# Side-chain replacements in an antibody Fv against a VOC domain-containing protein

Target, a VOC domain-containing protein: MIKGFGGIFWRTRNLEAIKKWYSDVLQVEIEDWNGTVIKPQAGNETIFSFFSENDSYFPTEQQVMLNFQVYNLDETIKHLEQIGVPLAKKKESSEFGQFIWIEDPEGRLIELWEK

Starting Fv, with heavy and light chains each numbered sequentially: VH: QVQLQQSGPGLVKPSGTLSLTCAVSGASINPFQYWSWVRQSPGRGLEWIGGITGEEVTYYSPSLKSRVTMSVDQPKNQFSLHLTSVTAADTAVYYCARLGFDQSYWGQGTLVTVSS VL: DIQLTQSPSSLSVSVGDRVTITCRASQAIYKLLAWYQQKPGKAPKLLLYAADLLQSGVPSRFSGSGSGTDFTLTISSLQPEDFATYYCQHNLGWGFFGGGTKVEIK

Predicted structure:
């Protein structure tokens, strides 16, 4: 029945700012139609998961946390340092990979992941 | 909306510790937000001191790094600056700030004088 | 560390003049640059962010441009209330301010 994810659609208080932020900070090119097509790459997985409403892994007032899988987390960290983006939490390692977190322009926590 | 209210002594003795606290209202300090301290001394421009997230990831100006610590008190919705071994060169107006991508909020400023 | 170099350090100008202030970053920062205005005795006020987006309530005579390392703040027709010191800064809060540009009105 479900073939896979078809899209994620978000509201923003400042469309021009959010587009520039995603393009410059995460190098996700947002086009004039206010979106982009991200095609899966080899080794990319999309996780669909739930957290209880009181779980503090990300802000309890935040309904959804985007997780972007990256090619090389250490190079991503170097890029973020070069452009002055602070990490919201210290890098963590587990059996599932390596993780960092940053804040988007509207206070959303974003997770960056290398498996 | 978001308001930042500073507190702390305006006079500090040489070689002492400068300590300032910033109380946040209109929003809660969550573990992930980044909060900053900036100062401005006579004859100088704005000088970024550093910042801290609610999870206490810290970024300090290289010139001050050896003397600066910052902390967050999430239950009290406050974040703090400590600068040790102060001299007359540390006399300045100190600001706490939330320096976001498309918003900025500043405390009222605290003149801290380092004097005998 | 990203260093920001502003020029000029000061300007003496007349009402109605076009004012241009530049900021150069020591390494490429895309469009991640903010401009602040500070008047005597007050905290800085955000004018522009993301190099060229005006903060709410900022008059349209203010504009910004640039990407990478070279950025410009322009005031198209200076008004008496525009005398102030202007600073560039990294737009995400981690980073240094430029040295400032004092704009004085004759």
């Amino acid at each position: 029945m479900i073939k896979g994810f078809g899209g994620i659609f978000w509201r923003t208080r400042n469309l021009e700012a959010i587009k520039k932020w995603y393009s410059d900070v995460l190098q996700v090119e947002i086009e004039d139609w206010n979106g982009t097509v991200i095609k899966p790459q080899a080794g990319n997985e999309t996780i669909f998961s739930f957290f209880s409403e009181n779980d503090s892994y990300f802000p309890t007032e935040q309904q959804v946390m985007l997780n972007f899988q990256v090619y090389n987390l250490d190079e991503t960290i170097k890029h973020l340092e070069q452009i002055g983006v602070p990490l919201a939490k210290k890098k963590e390692s587990s059996e599932f990979g390596q993780f960092i977190w940053i804040e988007d322009p509207e206070g959303r926590l974003i997770e960056l992941w290398e498996k | 909306q978001v308001q930042l209210q500073q507190s702390g002594p305006g006079l500090v003795k040489p070689s002492g510790t400068l300590s300032l606290t910033c109380a946040v209202s209109g929003a809660s300090i969550n573990p992930f937000q980044y909060w900053s301290w900036v100062r401005q001394s006579p004859g100088r421009g704005l000088e970024w001191i550093g910042g801290i997230t609610g999870e206490e990831v810290t970024y300090y100006s290289p010139s001050l790094k050896s003397r600066v610590t910052m902390s967050v008190d999430q239950p009290k919705n406050q974040f703090s600056l400590h600068l040790t071994s102060v001299t007359a060169a540390d006399t300045a107006v100190y600001y706490c700030a939330r320096l976001g991508f498309d918003q900025s909020y500043w405390g009222q400023g605290t003149l801290v004088t380092v004097s005998s | 560390d990203i260093q920001l170099t502003q020029s000029p350090s000061s300007l003496s100008v007349s009402v109605g003049d076009r004012v241009t202030i530049t900021c150069r970053a020591s390494q490429a920062i895309y469009k991640l640059l903010a401009w602040y205005q500070q008047k005597p005795g007050k905290a800085p006020k955000l004018l522009l962010y993301a190099a060229d987006l005006l903060q709410s309530g900022v008059p349209s005579r203010f504009s910004g441009s640039g990407s990478g390392t070279d950025f410009t703040l322009t005031i198209s027709s200076l008004q008496p209330e525009d005398f102030a010191t202007y600073y560039c800064q990294h737009n995400l809060g981690w980073g240094f301010f430029g040295g400032g540009t004092k704009v004085e009105i004759k």

All structures and binding effects described here are computed rather than measured.

## Light G93→P

The light G93→P mutant is a far poorer predicted binder than the starting Fv, which remains the baseline. The glycine, in CDR-L3, has no stable contact with the target. The mutant cannot be placed reliably on the target, so contacts offer no explanation.

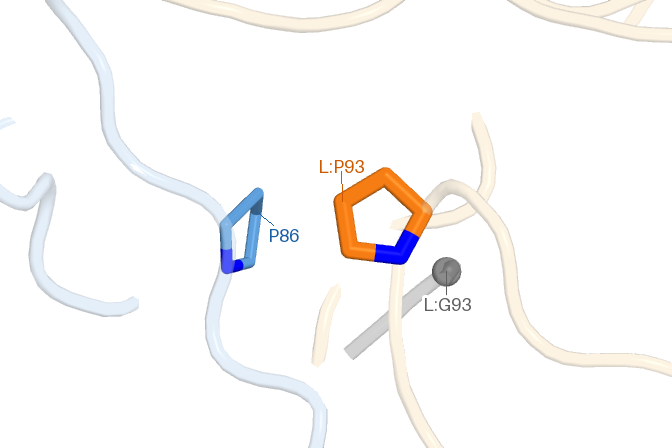
Light G93→P near target P86, with the old residue in gray, the new one in orange and the target in blue. The close-ups each come from a single predicted structure, whose polar contacts are dashed; the text counts only contacts that most of the models share.

## Heavy Y34→F / light K31→H

Heavy Y34→F / light K31→H is expected to enhance affinity and becomes the baseline. In CDR-H1, either ring rests on target P86. In CDR-L1, histidine removes a positive charge from beside target K20, keeps the backbone hydrogen bond to target D24 and adds a side-chain bond to it. Relief of repulsion is a plausible cause, although the two replacements are not tested separately.

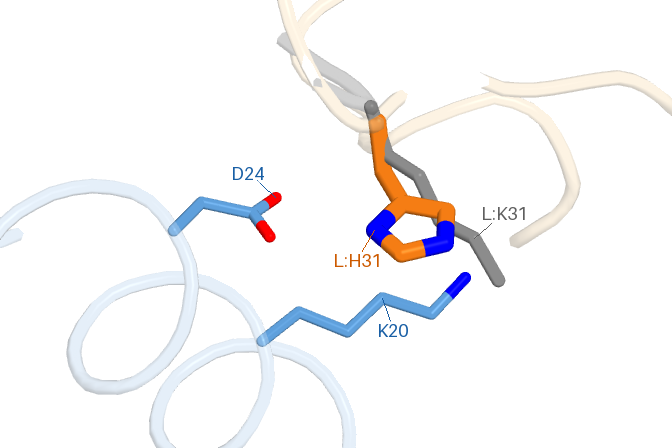
Light K31→H with target K20 and D24.

## Heavy D102→I / light W94→L

With heavy D102→I / light W94→L the modelled interaction gets stronger, and both replacements are carried forward. The CDR-H3 position trades a salt bridge with target R13 for packing against target N14, A17 and P105. In CDR-L3, leucine meets target G84 and P86, whereas tryptophan meets target E81 and G84. Together, the new packing seems to outweigh the lost salt bridge and a lost hydrogen bond from heavy Q103 to target R13.

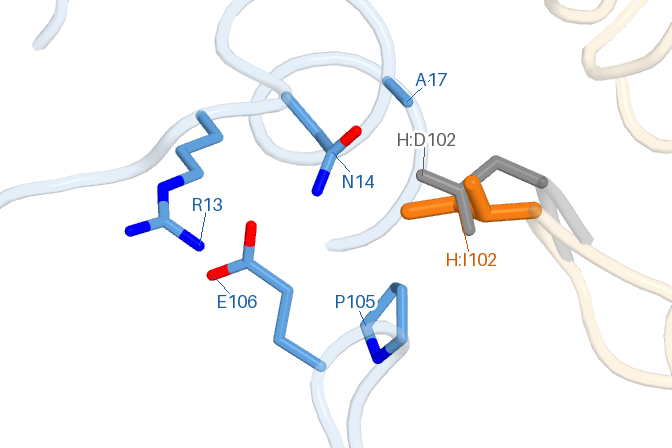
Heavy D102→I among target R13, N14, A17, P105 and E106.

## Light Y30→S / light L53→G

Light Y30→S / light L53→G underperforms the baseline in silico by a wide margin. Serine in CDR-L1 hydrogen-bonds to target D24 but lacks the tyrosine's reach to target H79 and I83. Glycine in CDR-L2 gives up the leucine's contact with target E16 and A17. Stripping side-chain bulk from two helical patches probably costs more than the new bond returns.

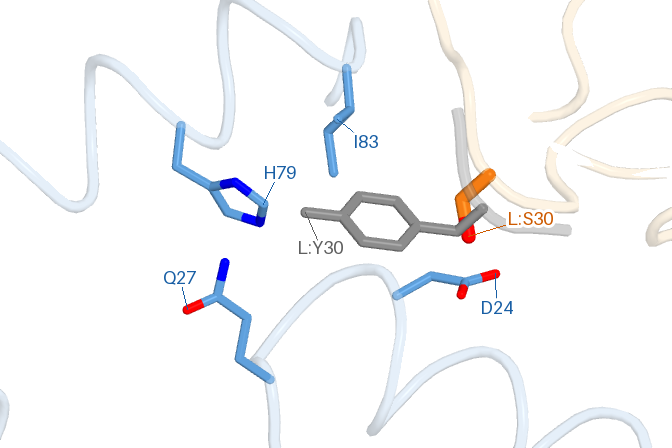
Light Y30→S with target D24, Q27, H79 and I83.

## Light Q27→H

Predicted affinity is essentially unchanged by light Q27→H, which is not adopted. The CDR-L1 glutamine only grazes target Q82, while histidine lies against it and bonds to its backbone. Extra contact at this apparently peripheral site brings no clear benefit.

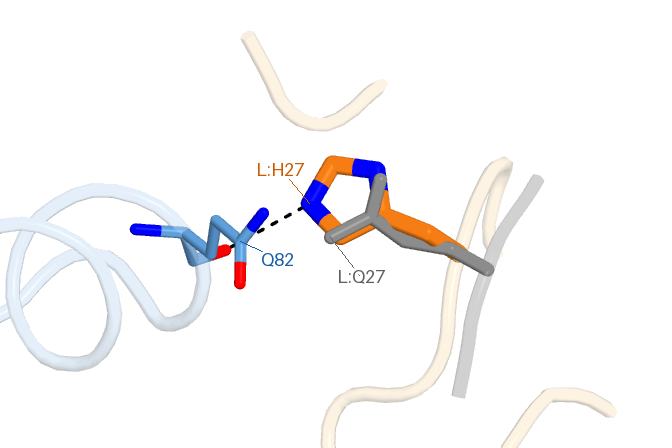
Light Q27→H beside target Q82.

## Light Y30→R

Light Y30→R is inferior to the baseline by the score. Arginine still touches target D24, but forms no salt bridge with it and loses target H79 and I83. As with serine, the inference is that an aromatic ring spans this partly nonpolar patch better than a polar substitute does.

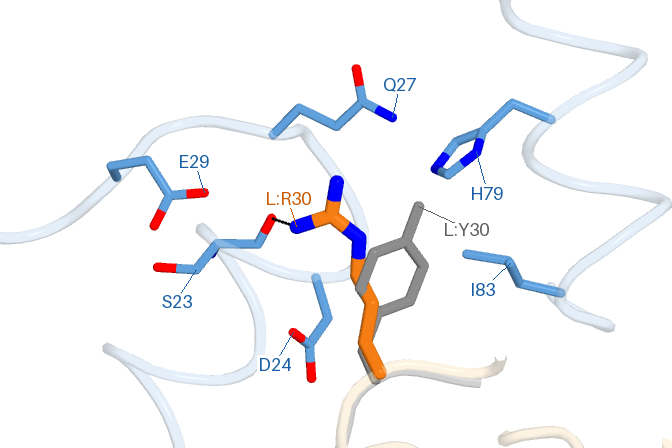
Light Y30→R amid target residues including D24, H79 and I83.

## Heavy F101→M / heavy I102→V

The heavy F101→M / heavy I102→V mutant performs about as well in silico as the baseline, which is retained. Methionine covers the same target residues as phenylalanine: A17, W21 and P105. Valine keeps target N14 and P105 but falls short of A17. This part of CDR-H3 appears to tolerate some variation in hydrophobic shape.

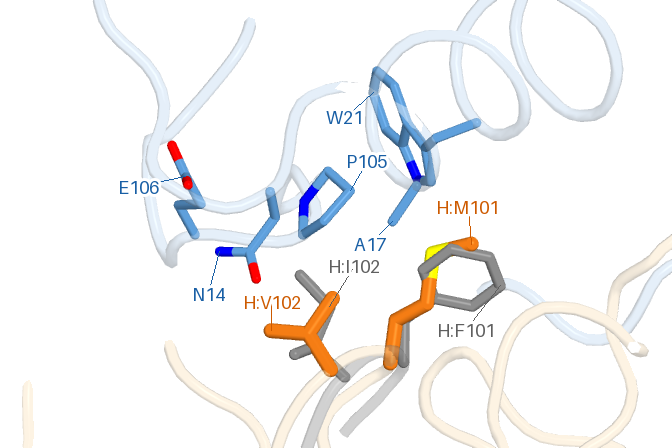
Heavy F101→M / heavy I102→V with target N14, A17, W21, P105 and E106.

## Light L32→Y

Light L32→Y is expected to reduce affinity. The CDR-L1 tyrosine gains hydrogen bonds to target D24 and the backbone of target K20, but gives up the leucine's contact with target I83. Nearby, light Y30 loses target H79 and I83, and light H31 loses its backbone bond to target D24. The larger ring may make its bonds at the price of displacing the loop.

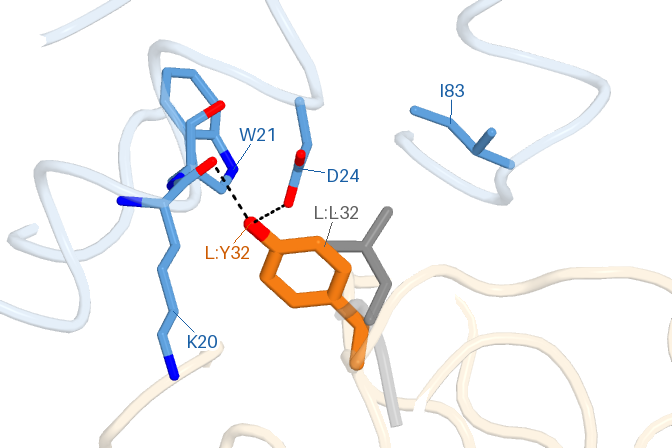
Light L32→Y with target K20, W21, D24 and I83.

## Light G93→P on the current baseline

Made on the current baseline, light G93→P gives a better predicted binder and is kept. Glycine only brushes target G84, whereas proline sits against target P86. Light L32 also regains target V25, while light Y30 loses target H79.

The same replacement fares very badly in the starting Fv, so its value depends on context. The neighbouring light W94→L may let CDR-L3 accommodate a rigid proline, though that is not the only difference between the two backgrounds.

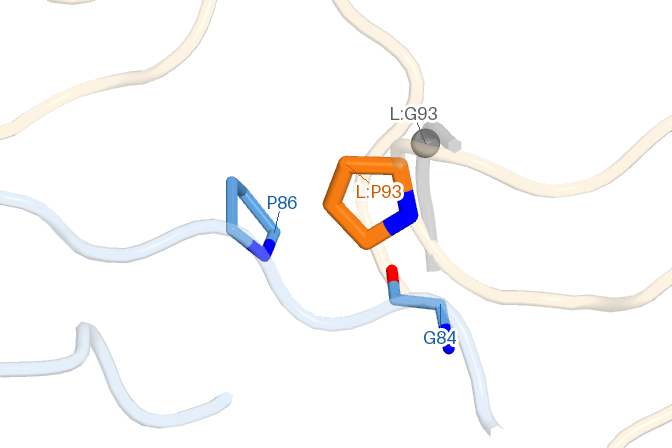
Light G93→P with target G84 and P86.

## Heavy F34→L

The modelled interaction gets weaker with heavy F34→L. Leucine still reaches target P86, but in CDR-H2, heavy T53, E55 and V57 lose their packing against target A88, K89 and L87, respectively. An aromatic ring here may help to position the adjacent loop.

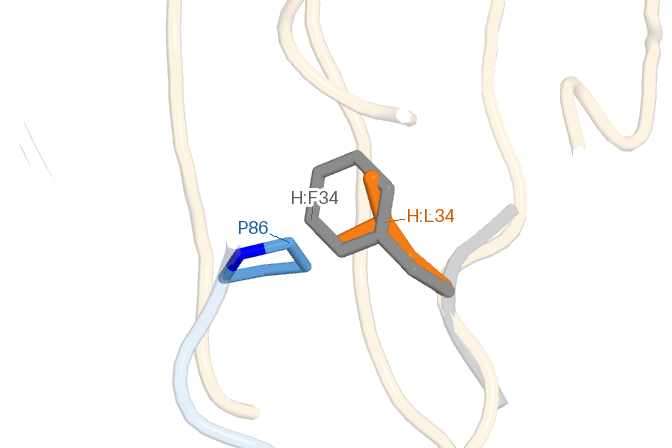
Heavy F34→L beside target P86.

## Heavy F32→Y / heavy Y59→F

Heavy F32→Y / heavy Y59→F is far inferior by the score. With an added hydroxyl, the CDR-H1 ring keeps target P59, A88, K89 and L109 but loses F58. Without its hydroxyl, the CDR-H2 ring loses both its bond to the backbone of target L87 and its contact with target P86. The bond from heavy T53 to the backbone of target A88 also disappears. Loosening of CDR-H2 is a likely contributor, though either replacement could be costly.

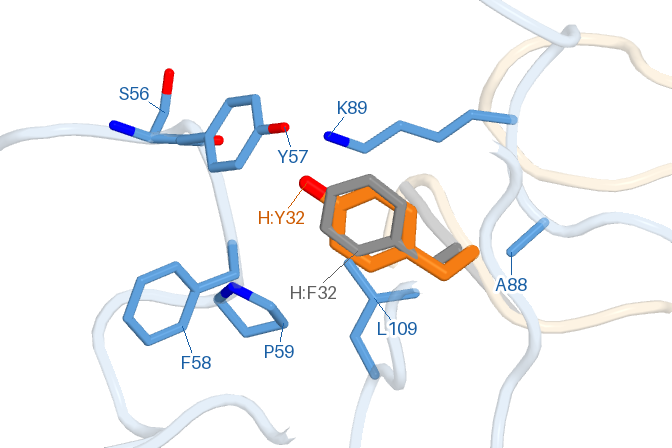
Heavy F32→Y among target residues including F58, P59, A88, K89 and L109.

## Heavy N30→H / light L32→T

Heavy N30→H / light L32→T is expected to reduce affinity sharply. Histidine in CDR-H1 settles against target P59, which asparagine scarcely reaches. Threonine in CDR-L1 touches target I83 in place of the leucine's partners, target D24 and V25, and light L92 and L94 lose target I83 and V85, respectively. A small polar residue may fill this largely hydrophobic junction poorly, but its effect is not isolated.

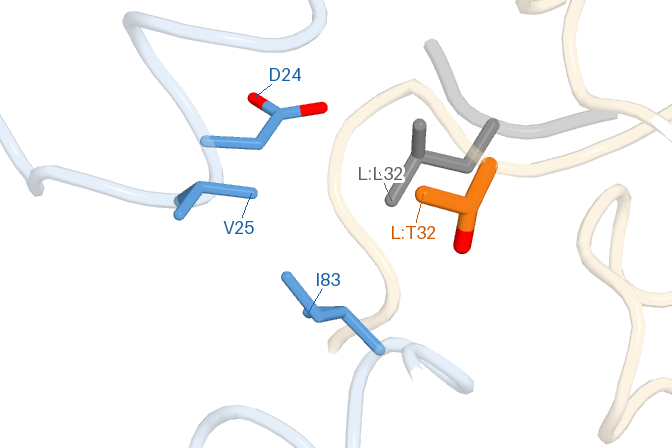
Light L32→T with target D24, V25 and I83.

## Light Y49→E / light D52→L

The light Y49→E / light D52→L mutant is a much poorer predicted binder. The framework tyrosine covers target A17, which glutamate hardly contacts. In CDR-L2, leucine lies along target K20 but cannot reproduce the aspartate's salt bridge. The chemistry seems mismatched at both sites, with a charge facing a methyl group and a hydrocarbon facing a lysine.

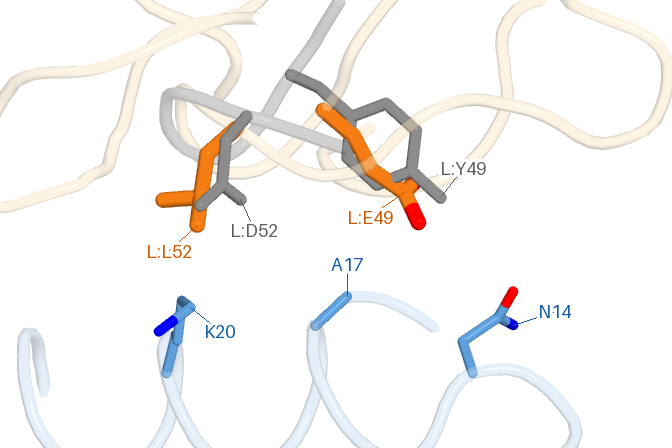
Light Y49→E / light D52→L with target N14, A17 and K20.

## Heavy I102→V / light P93→A

In silico, heavy I102→V / light P93→A underperforms the baseline. Valine makes only marginal contact with target N14, A17 and P105, where isoleucine fits closely. Alanine keeps target P86 but lacks proline's backbone constraint. Since valine is tolerated alongside heavy F101→M, added flexibility in CDR-L3 may share responsibility with the thinner packing.

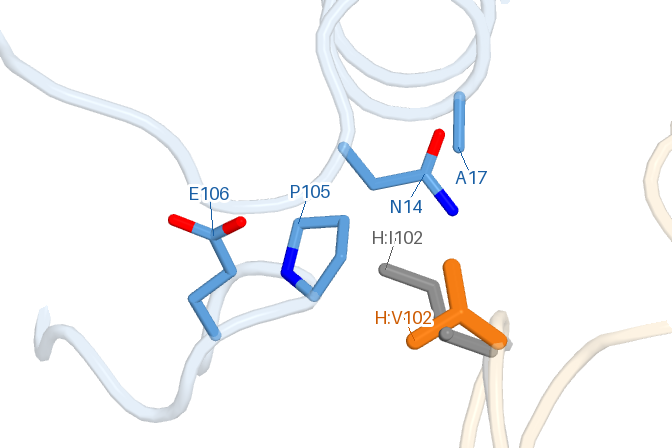
Heavy I102→V with target N14, A17, P105 and E106.

## Heavy R98→Y / light D52→P

Heavy R98→Y / light D52→P weakens the modelled interaction. Each replacement removes a salt bridge, from the CDR-H3 arginine to target E103 and from the CDR-L2 aspartate to target K20. The backbone bond from light A50 to that lysine is lost too. These charge pairs appear useful, although their separate worth is unresolved.

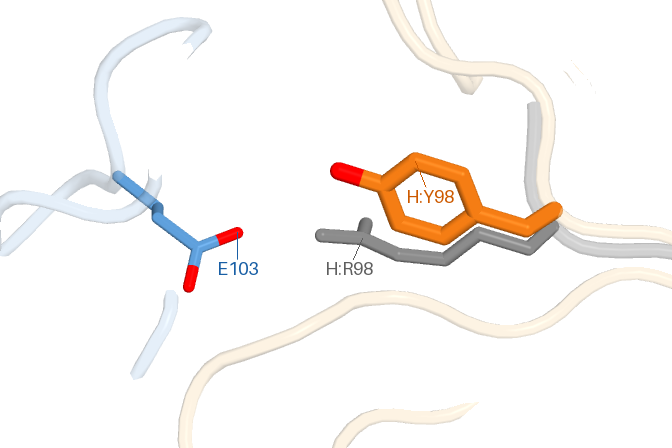
Heavy R98→Y beside target E103.

## Heavy Y59→N / light P93→I

By the score, heavy Y59→N / light P93→I is greatly inferior to the baseline. Isoleucine retains the proline's contact with target P86 and extends to target E103. Asparagine, however, only skims target P86 and misses the tyrosine's bond to target L87, while heavy F32 and T53 both lose target A88. The pattern suggests that this target loop has again lost an anchor.

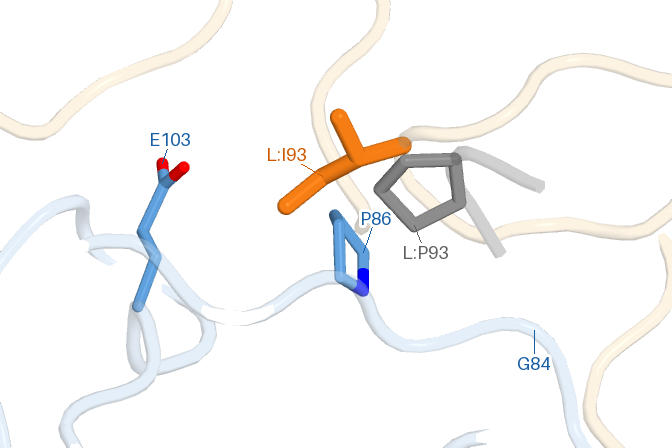
Light P93→I with target G84, P86 and E103.

## Heavy E55→D / light A50→T

Heavy E55→D / light A50→T yields a poorer predicted binder. Threonine in CDR-L2 keeps the alanine's backbone bond to target K20, adds a side-chain bond and packs against target A17 and K20. In CDR-H2, the shorter aspartate largely withdraws from target K89, and heavy T53 and V57 lose contacts along the same target loop. The heavy-chain losses seem to outweigh the light-chain gains.

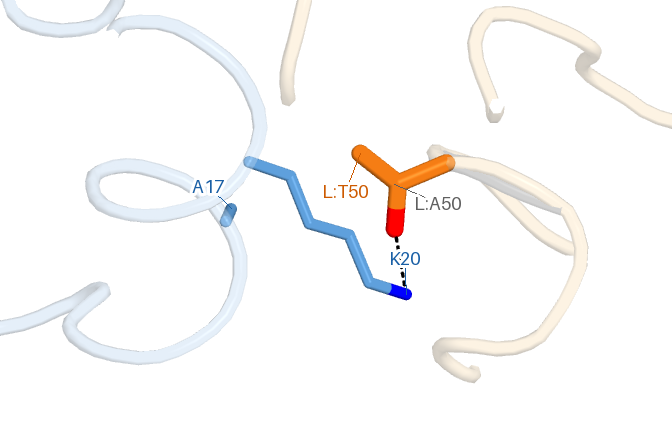
Light A50→T with target A17 and K20.

## Heavy Y59→V / heavy F101→W

With heavy Y59→V / heavy F101→W, the modelled interaction gets much weaker. Tryptophan keeps the phenylalanine's partners and adds target K20. Valine holds neither target P86 nor L87, and heavy F32 and T53 again lose target A88. Every mutant lacking heavy Y59 suffers a large predicted loss, which points to this tyrosine, although each also carries a second replacement.

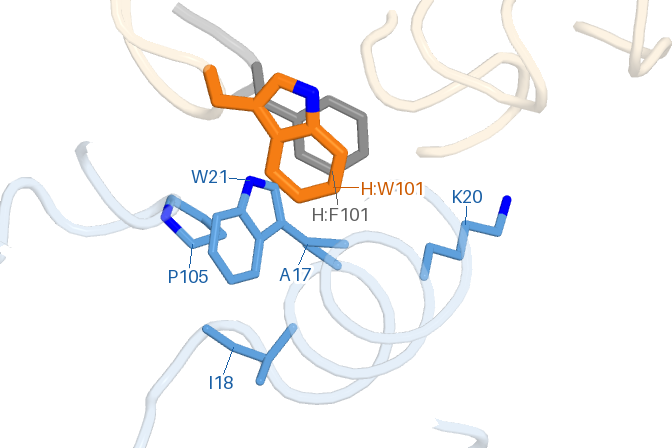
Heavy F101→W with target A17, I18, K20, W21 and P105.

## The resulting Fv and what the target favors

The best design carries heavy Y34→F / heavy D102→I / light K31→H / light G93→P / light W94→L. It is a far better predicted binder than the starting Fv, and its interface is modelled with confidence.

Final sequence: VH: QVQLQQSGPGLVKPSGTLSLTCAVSGASINPFQFWSWVRQSPGRGLEWIGGITGEEVTYYSPSLKSRVTMSVDQPKNQFSLHLTSVTAADTAVYYCARLGFIQSYWGQGTLVTVSS VL: DIQLTQSPSSLSVSVGDRVTITCRASQAIYHLLAWYQQKPGKAPKLLLYAADLLQSGVPSRFSGSGSGTDFTLTISSLQPEDFATYYCQHNLPLGFFGGGTKVEIK

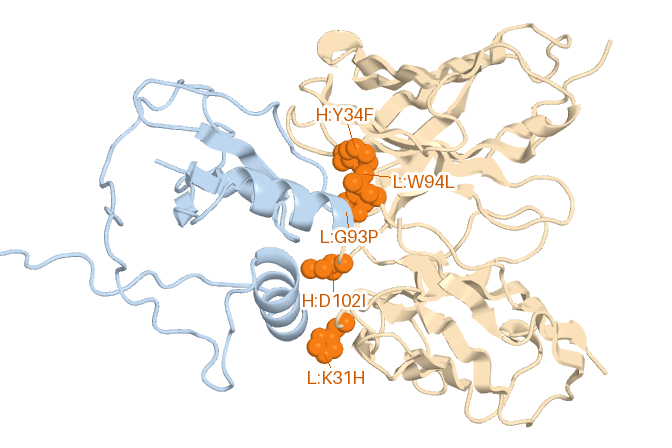
The final complex, with the target in pale blue, the Fv in pale orange and the side chains that differ from the start as orange spheres.

The predictions favor a binder that grips the target loop from G84 to K90 with both chains. Heavy Y59 and T53 supply hydroxyls to its backbone, heavy V57 and E55 reach target K89, and heavy F32 bridges to target F58 and P59. Around target P86, the preferred combination is an aromatic ring at heavy 34 with proline and leucine at light 93 and 94, the proline helping only once earlier replacements are present.

Along the target helix bearing A17, K20 and D24, the models favor hydrophobic side chains at heavy 101 and 102, leucines at light 32 and 53, and tyrosines at light 30 and 49, with light Y30 also reaching target I83. The favored polar pairings are light H31 with target D24, light D52 with target K20, and heavy R98 with target E103.

The predictions argue against placing a positive charge beside target K20, removing the salt bridges to target K20 and E103, or substantially trimming side chains that cover nonpolar surface. They also disfavor new contacts that come with the loss of established ones, especially the hydrogen bonds to the backbone of target L87 and A88.